The target was the bacterial nitrogen regulatory protein P-II: MIKIEAIVRTSRFEAVKDALTQIGIQGITVSEVKGCGKQKGAVEHYRGSEYEIILHPKVKIEIVTVKDNMDKIIAAIEYGARTGEIGDGKIFVSEIIEAVQVRTGQRGVGVL

The starting binder was a nanobody, numbered sequentially along its chain: EVQLVESGGGLVQAGGSLRLSCVASGITLSNNMLAWYRQPPGNERDWVATILRKYAFYADSVKGRFTVSRDNAKNTLYLQMNSLEPEDTATYYCWDLRSRIWGQGTLVTVSS

Computed backbone of the complex, before any changes:
Amino acid sequence: MIKIEAIVRTSRFEAVKDALTQIGIQGITVSEVKGCGKQKGAVEHYRGSEYEIILHPKVKIEIVTVKDNMDKIIAAIEYGARTGEIGDGKIFVSEIIEAVQVRTGQRGVGVL
Amino acid sequence: EVQLVESGGGLVQAGGSLRLSCVASGITLSNNMLAWYRQPPGNERDWVATILRKYAFYADSVKGRFTVSRDNAKNTLYLQMNSLEPEDTATYYCWDLRSRIWGQGTLVTVSS
């Protein structure tokens, strides 16, 4: 089992959702977050603060699924989220050692 | 102008095969998320298959019988339909997620 976490532009969330829906992914968790985005060498108005951390609104999408779905979900997220500009976001994949259905106490991939 | 044009529909006996084509103009289909839908007479449009890059996805009702593919050189999406059943009778449409454009459809009739 894996967890896929995508941090993407708020403006691209709908496109990512549409892409995931089109490949049959329905179990997603979405949260509004703020992320650090930087644009080096282009800070004109605040020269003394060109290294200041500025947080931007982003959307985090979390999907827990079987490992076989990893590449197709990453491809769908990239397809929906990519603009080609700095700040498009990142996708992280981690191993999940256990999933538990709260209602039944059942465990494993079958509860996904 | 973006256009998708389906062809290859017709009358076929149960157990037979057809290959549908969807030719695109005004967009390049390579790496796009493309899908086939079908609308049985008097019913809503149902999802059939999706292709994203090298990945293909199928509705349960067509798994193992239908194959989606594309030929980037011809800017064409294909649906190979084998072991056709009367329940496969529908107008088949291709669809591009990015442009949200539908084709005009091609009718497939499967006789028993």

All structures and binding effects described here were computed predictions rather than measurements.

Carrying Leu52 to Ile and Leu97 to Pro, the binder was predicted to attach much less firmly than the starting design. Leu52, in CDR2, had rested against the target's Ala75, Ala76 and Tyr79, and Leu97, in CDR3, against its Asp18, Ala19 and Tyr79. The mutant could not be placed reliably on the target. Isoleucine branches close to the backbone and proline restricts it, so either could have disturbed the fit.

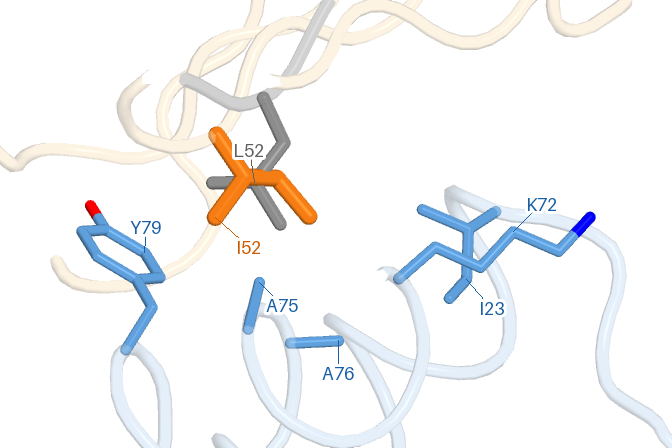
Leu52 to Ile is shown near target Ala75, Ala76 and Tyr79, with the old side chain gray, the new one orange and target residues blue. Only one of the repeated predictions is pictured each time, with dashes for its possible hydrogen bonds; the description keeps to bonds found in a majority of the models.

The model suggested that Leu52 to Arg left affinity far lower than before. No dependable bound arrangement emerged. A long, charged side chain probably suited the target's nonpolar patch of Ala75, Ala76 and Tyr79 poorly, and the starting design remained the current lead.

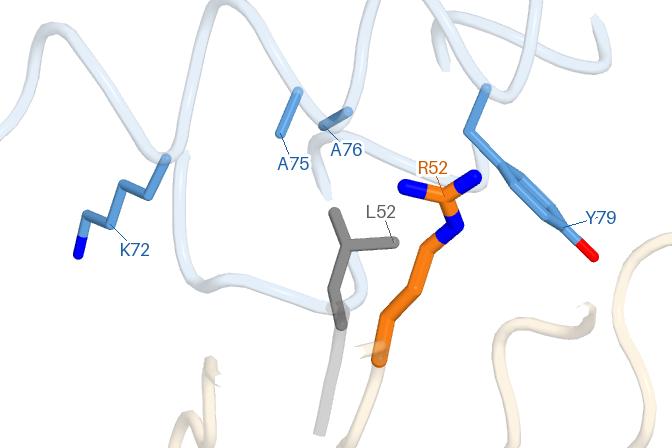
Leu52 to Arg is shown with target Lys72, Ala75, Ala76 and Tyr79.

Against the current lead, Leu97 to Phe with Arg100 to Leu gave weaker predicted binding. These CDR3 changes enlarged a side chain lying against the target and removed the charge with which Arg100 had formed a salt bridge to target Asp18. Either might have hurt, but the mutant's placement was too uncertain to tell.

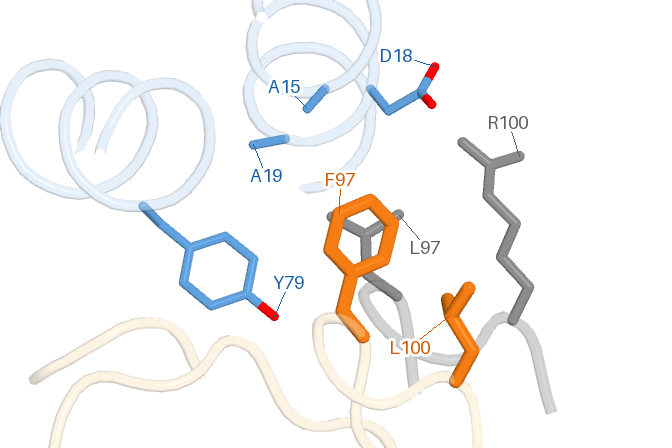
Leu97 to Phe and Arg100 to Leu appear beside target Asp18, Ala19 and Tyr79.

With Asn32 to Lys, Thr50 to Ser and Phe57 to Asp, binding was expected to stay about level with the current lead. Binder position 32 still only grazed target Tyr79. In CDR2, serine kept threonine's hydroxyl and its hydrogen bonds to target Gln22, but lost the packing there. Asp57 touched target Ile23, as phenylalanine had, but no longer Lys72. None of these changes was kept.

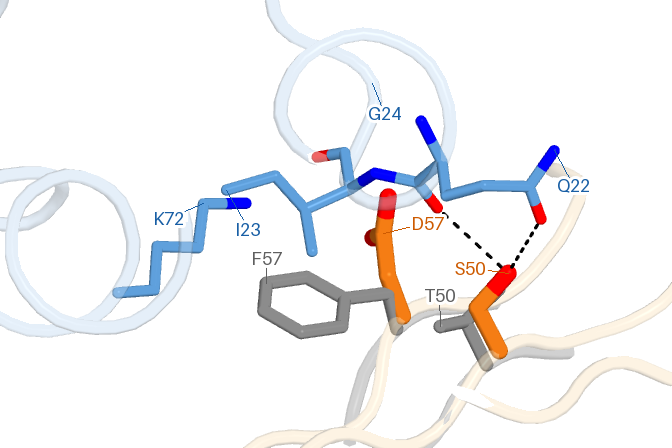
Phe57 to Asp and Thr50 to Ser are shown with target Gln22, Ile23 and Lys72.

Carrying Asn32 to Arg and Leu34 to Ile, both in CDR1, the binder was predicted to attach more firmly, and this mutant became the current lead. The contacts did not explain the gain: Arg32 merely brushed target Tyr79, like the asparagine before it, and neither residue at position 34 touched the target consistently. An effect on the loop's shape was one possibility.

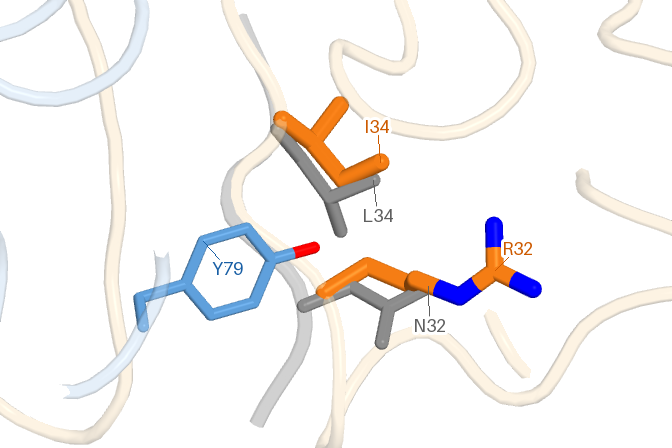
Asn32 to Arg and Leu34 to Ile are drawn with target Tyr79.

The model suggested that Asn31 to Asp, Arg98 to Val and Arg100 to Asn together left affinity far lower. The binder's Asn31 had hardly reached target Tyr79, whereas Arg98 had leaned on that residue and Arg100 had paired with target Asp18. Losing the arginines seemed the likelier cause, although there was no trustworthy complex to inspect.

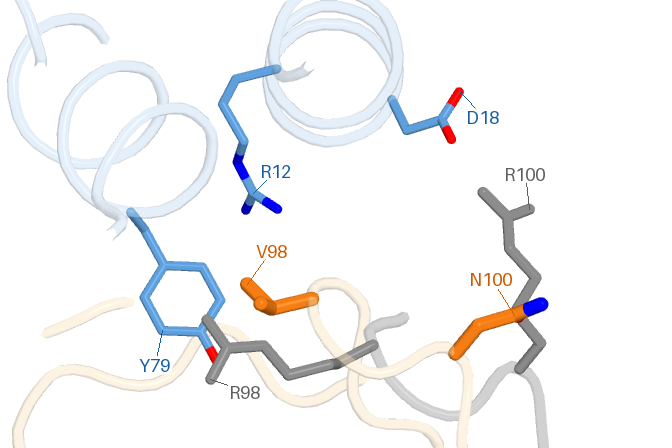
Arg98 to Val and Arg100 to Asn appear with target Arg12, Asp18 and Tyr79.

Compared with the current lead, Asn31 to Asp with Arg100 to Lys was roughly equivalent in predicted binding and was not retained. Lysine preserved the positive charge and the salt bridge to target Asp18, while Asp31 stayed at the fringe of target Tyr79. This strengthened the suspicion that the previous mutant had suffered from its CDR3 changes.

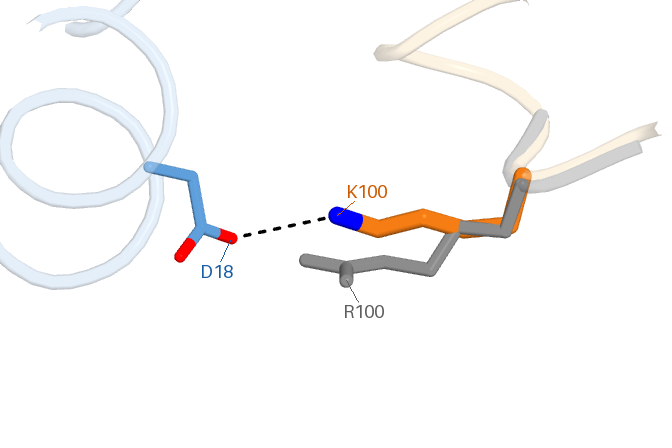
Arg100 to Lys is shown beside target Asp18.

Once Asn31 to Asp, Ala56 to Thr and Phe57 to Tyr were combined, binding was expected to increase, making this the current lead. Thr56 formed a backbone hydrogen bond to target Lys72, where alanine had made no lasting contact. Tyr57 kept the ring packing against target Ile23 and Lys72 and added a hydrogen bond to that lysine's backbone. Asp31 still only skimmed target Tyr79.

Elsewhere, binder Thr50 lost its bond to the side chain of target Gln22, and binder Leu52 lost touch with target Ala76. The new bonds plausibly outweighed these losses, but no single change could be credited.

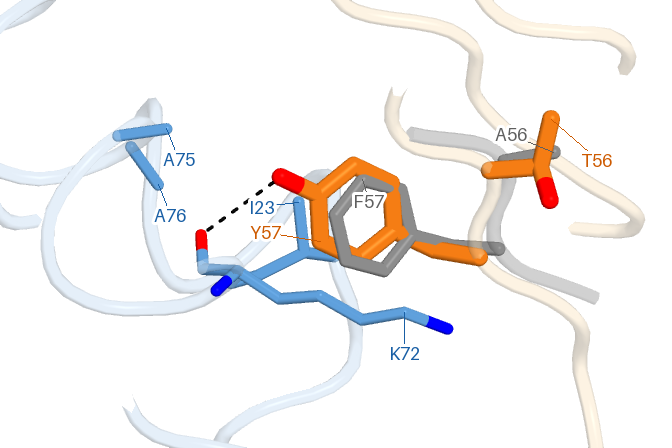
Phe57 to Tyr and Ala56 to Thr are shown with target Ile23, Lys72, Ala75 and Ala76.

Carrying Met33 to Tyr, the binder was predicted to hold the target much less firmly. This CDR1 methionine had nestled among target Ala19, Gln22, Ala76 and Tyr79, with a backbone hydrogen bond to Tyr79. No reliable complex was obtained, perhaps because a broad, rigid ring could not fit where a flexible side chain had.

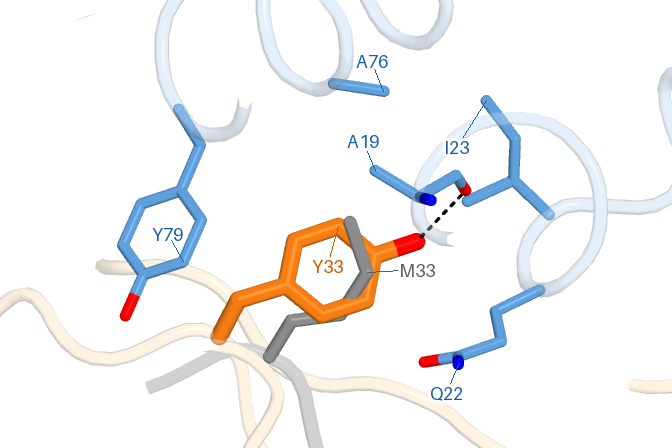
Met33 to Tyr appears among target Ala19, Gln22, Ala76 and Tyr79.

According to the model, Thr56 to Tyr with Leu97 to Lys left affinity far lower than before. Thr56 had bonded through its backbone to target Lys72, and Leu97 had lain against target Asp18 and Ala19. With the mutant's position unresolved, the added bulk at one site could not be separated from the added charge at the other.

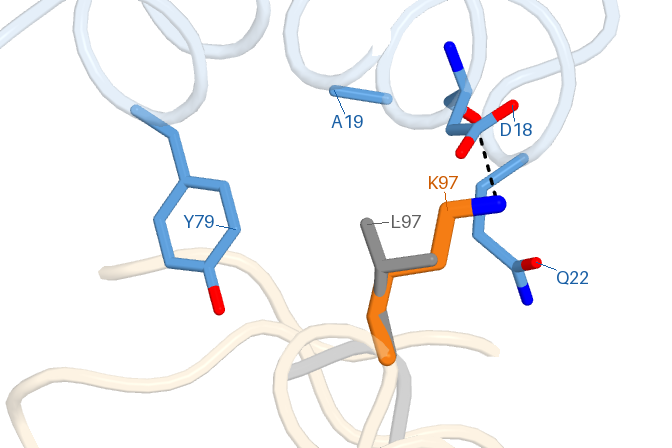
Leu97 to Lys is drawn with target Asp18, Ala19, Gln22 and Tyr79.

Against the current lead, Leu97 to Lys alone gave far weaker predicted binding, so it could have accounted for the preceding loss. Lysine still lay against target Asp18 and Ala19, but formed no salt bridge. Binder Met33 lost its backbone bond to target Tyr79, while binder Thr50 regained a bond to target Gln22. These shifts did not clearly explain so large a drop, but a nearby opposite charge was evidently no guarantee of benefit.

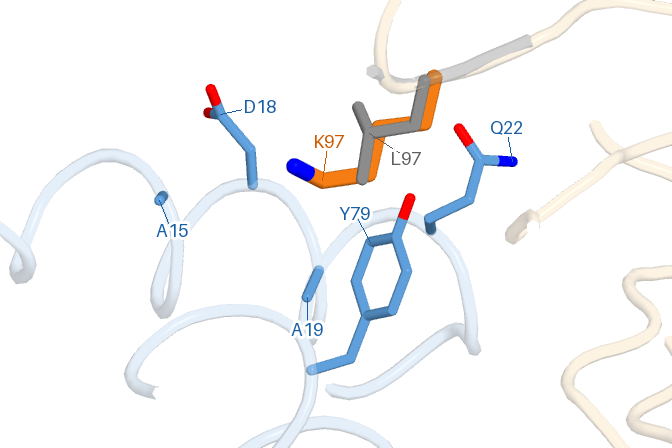
Leu97 to Lys is shown near target Ala15, Asp18, Ala19 and Tyr79.

With Thr50 to Val, Arg53 to Asn and Arg98 to Val, binding was expected to decrease sharply. Valine lacks the hydroxyl with which Thr50 had presumably bonded to the backbone of target Gln22. Arg98 had rested on target Tyr79, while Arg53 had scarcely met target Ala75 and Glu78. The mutant had no convincing placement, leaving the cause open.

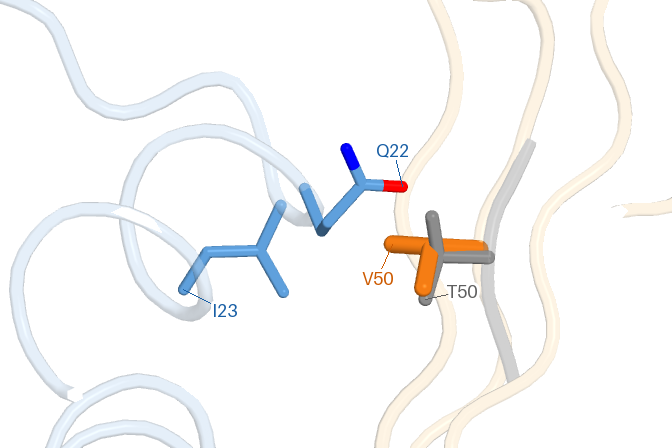
Thr50 to Val is overlaid on the earlier design's pose, beside target Gln22 and Ile23.

Carrying Arg53 to Trp, the binder was predicted to attach more firmly, and the change entered the current lead. Where arginine had made only glancing contact with target Ala75 and Glu78, tryptophan settled against Ala75 and Tyr79. Its broad ring probably helped by covering nonpolar surface on this helix. Because this CDR2 change came alone, the gain could be assigned to it.

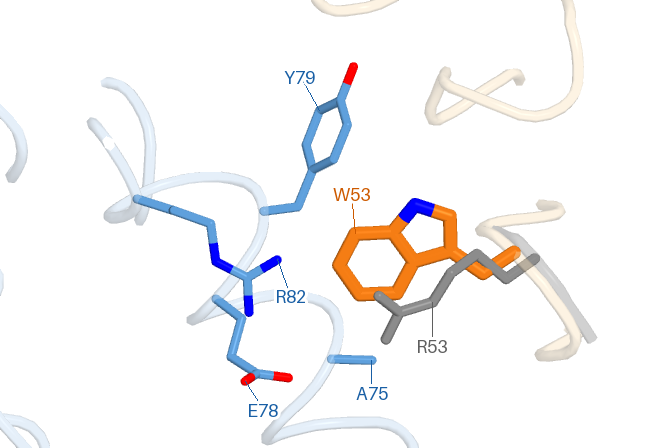
Arg53 to Trp is shown with target Ala75, Glu78, Tyr79 and Arg82.

The model suggested that Thr56 to Asp with Leu97 to Glu left affinity about where it was, and the current lead stood. Asp56 kept the backbone bond to target Lys72 and added a salt bridge. Glu97 retained leucine's contacts with target Asp18 and Gln22, but lost Ala19 and Tyr79 and brought a like charge close to Asp18. Binder Trp95 also came away from target Gln22. A gain at position 56 may have offset a cost at 97.

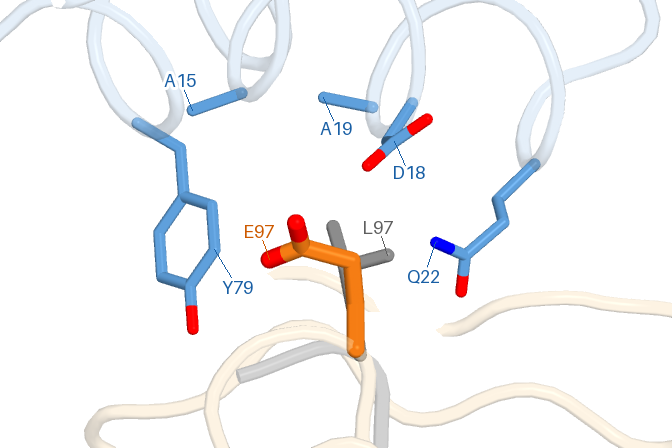
Leu97 to Glu appears with target Asp18, Ala19, Gln22 and Tyr79.

Set against the current lead, Met33 to Ser with Tyr55 to Glu was far weaker in predicted binding. The small serine kept its contacts with target Tyr79 but no longer reached Ala19, Gln22 or Ala76. In CDR2, Tyr55 had covered target Asp71, Lys72 and Ala75, whereas glutamate found no stable partner.

The binder's Thr56 and Tyr57 also lost their hydrogen bonds to target Lys72, and its Arg98 stopped packing against target Tyr79. New contacts from binder Leu52 and Trp53 apparently could not compensate.

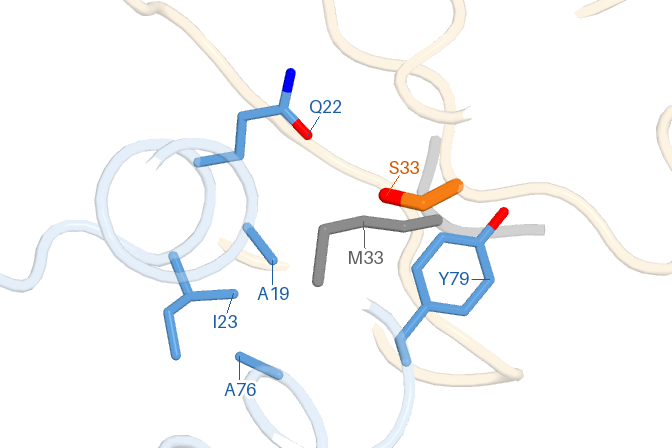
Met33 to Ser is drawn among target Ala19, Gln22, Ala76 and Tyr79.

Once Leu52 to Tyr was introduced, binding was expected to decrease. Tyrosine touched target Ala75 and Tyr79 just as leucine had, but the binder's neighboring Trp53 lost its packing against both, and binder Arg98 lost a hydrogen bond to that same Tyr79. The larger ring seemed to crowd out a useful neighbor.

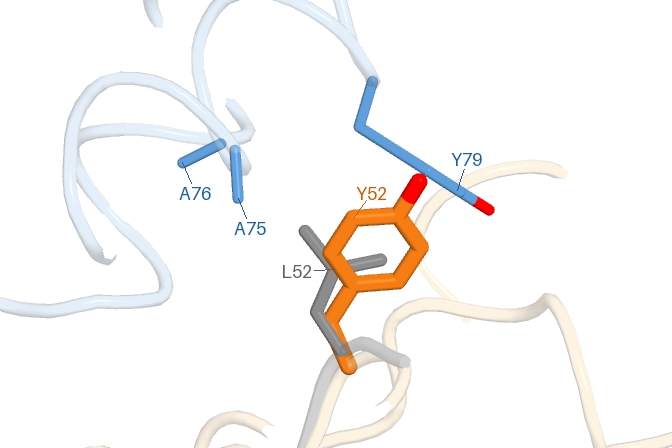
Leu52 to Tyr is shown beside target Ala75, Ala76 and Tyr79.

Carrying Tyr55 to Asp, the binder was predicted to attach less firmly. Aspartate kept none of the ring's contacts with target Asp71, Lys72 and Ala75, probably being too short and perhaps repelled by Asp71. The effect spread, as binder Met33, Trp53 and Thr56 lost contacts with target Ala76, Ala75 and Lys72, respectively.

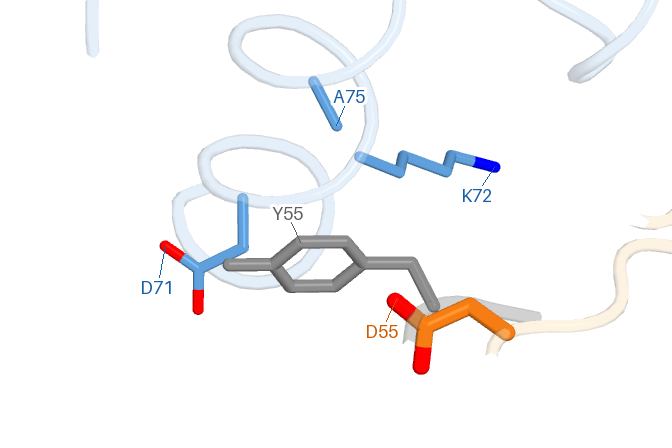
Tyr55 to Asp appears with target Asp71, Lys72 and Ala75.

The model suggested that Tyr55 to Trp with Tyr57 to Leu left affinity much lower. Trp55 stayed against target Asp71 and Lys72 but missed Ala75. Leu57 kept target Ile23 but gave up both the packing and the hydrogen bond at Lys72. Binder Met33 parted from target Ala76, and the binder's framework Trp47 from target Gln22, although its Thr50 regained a bond there. Either change could have unsettled the fit.

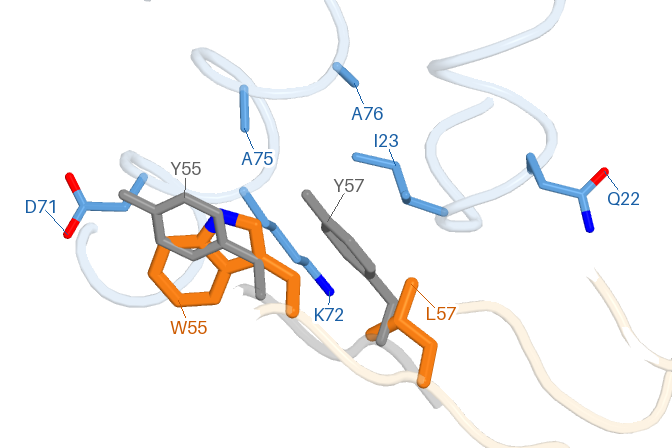
Tyr57 to Leu and Tyr55 to Trp are shown with target Ile23, Asp71, Lys72 and Ala75.

Compared with the current lead, Met33 to Phe, Tyr57 to Lys and Leu97 to Thr gave far weaker predicted binding. Met33 and Leu97 had both touched target Ala19, Gln22 and Tyr79, and Tyr57 had spanned target Ile23 and Lys72. Reshaping all three probably disrupted that packing, but no dependable structure was available to show how.

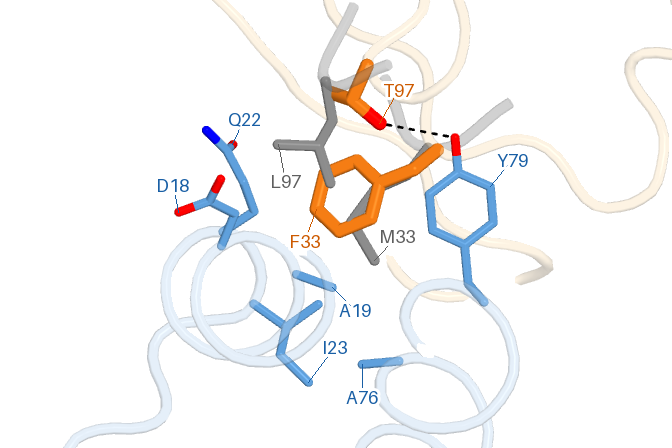
Met33 to Phe and Leu97 to Thr are drawn with target Asp18, Ala19, Gln22 and Tyr79.

The best design overall carried Asn31 to Asp, Asn32 to Arg, Leu34 to Ile, Arg53 to Trp, Ala56 to Thr and Phe57 to Tyr. It had a confidently modelled interface and was predicted to bind far better than the start. Its sequence was: EVQLVESGGGLVQAGGSLRLSCVASGITLSDRMIAWYRQPPGNERDWVATILWKYTYYADSVKGRFTVSRDNAKNTLYLQMNSLEPEDTATYYCWDLRSRIWGQGTLVTVSS

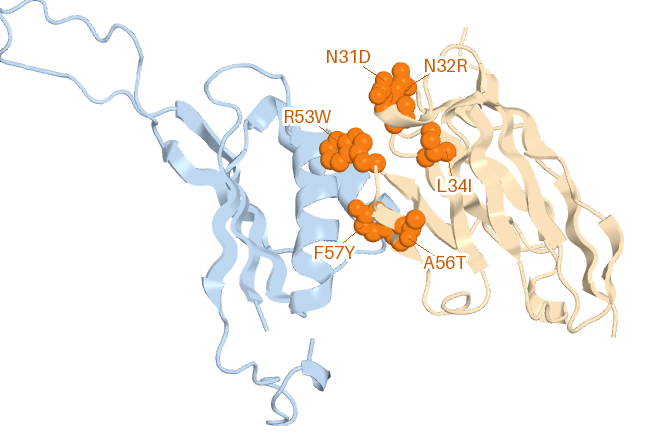
The final complex is shown with the target pale blue, the binder pale orange and side chains that differ from the start as orange spheres.

The predictions favored a binder that covered two helical stretches of the target, Asp18 through Ile23 and Asp71 through Tyr79. A flexible, nonpolar methionine at binder position 33 and a leucine at 97 bridged them. In CDR2, the preference was for a compact leucine at 52 alongside aromatic residues: tryptophan at 53 over target Ala75 and Tyr79, and tyrosines at 55 and 57 around target Lys72.

Polar contacts completed the favored interface. The binder's Tyr37, Trp47 and a small hydroxyl-bearing residue at 50 bonded to target Gln22, its Thr56 to target Lys72, and its Arg98 to target Tyr79. Either arginine or lysine at binder position 100 paired with target Asp18. Binder Arg32 and Ile34 were favored as a pair, for no reason evident in the contacts.

On the binder, the predictions argued against tyrosine at 33, arginine or tyrosine at 52, aspartate at 55 and lysine at 97. Less directly, since the evidence came from combined changes, they also discouraged shrinking Met33 or replacing Arg98 and Arg100 with uncharged residues.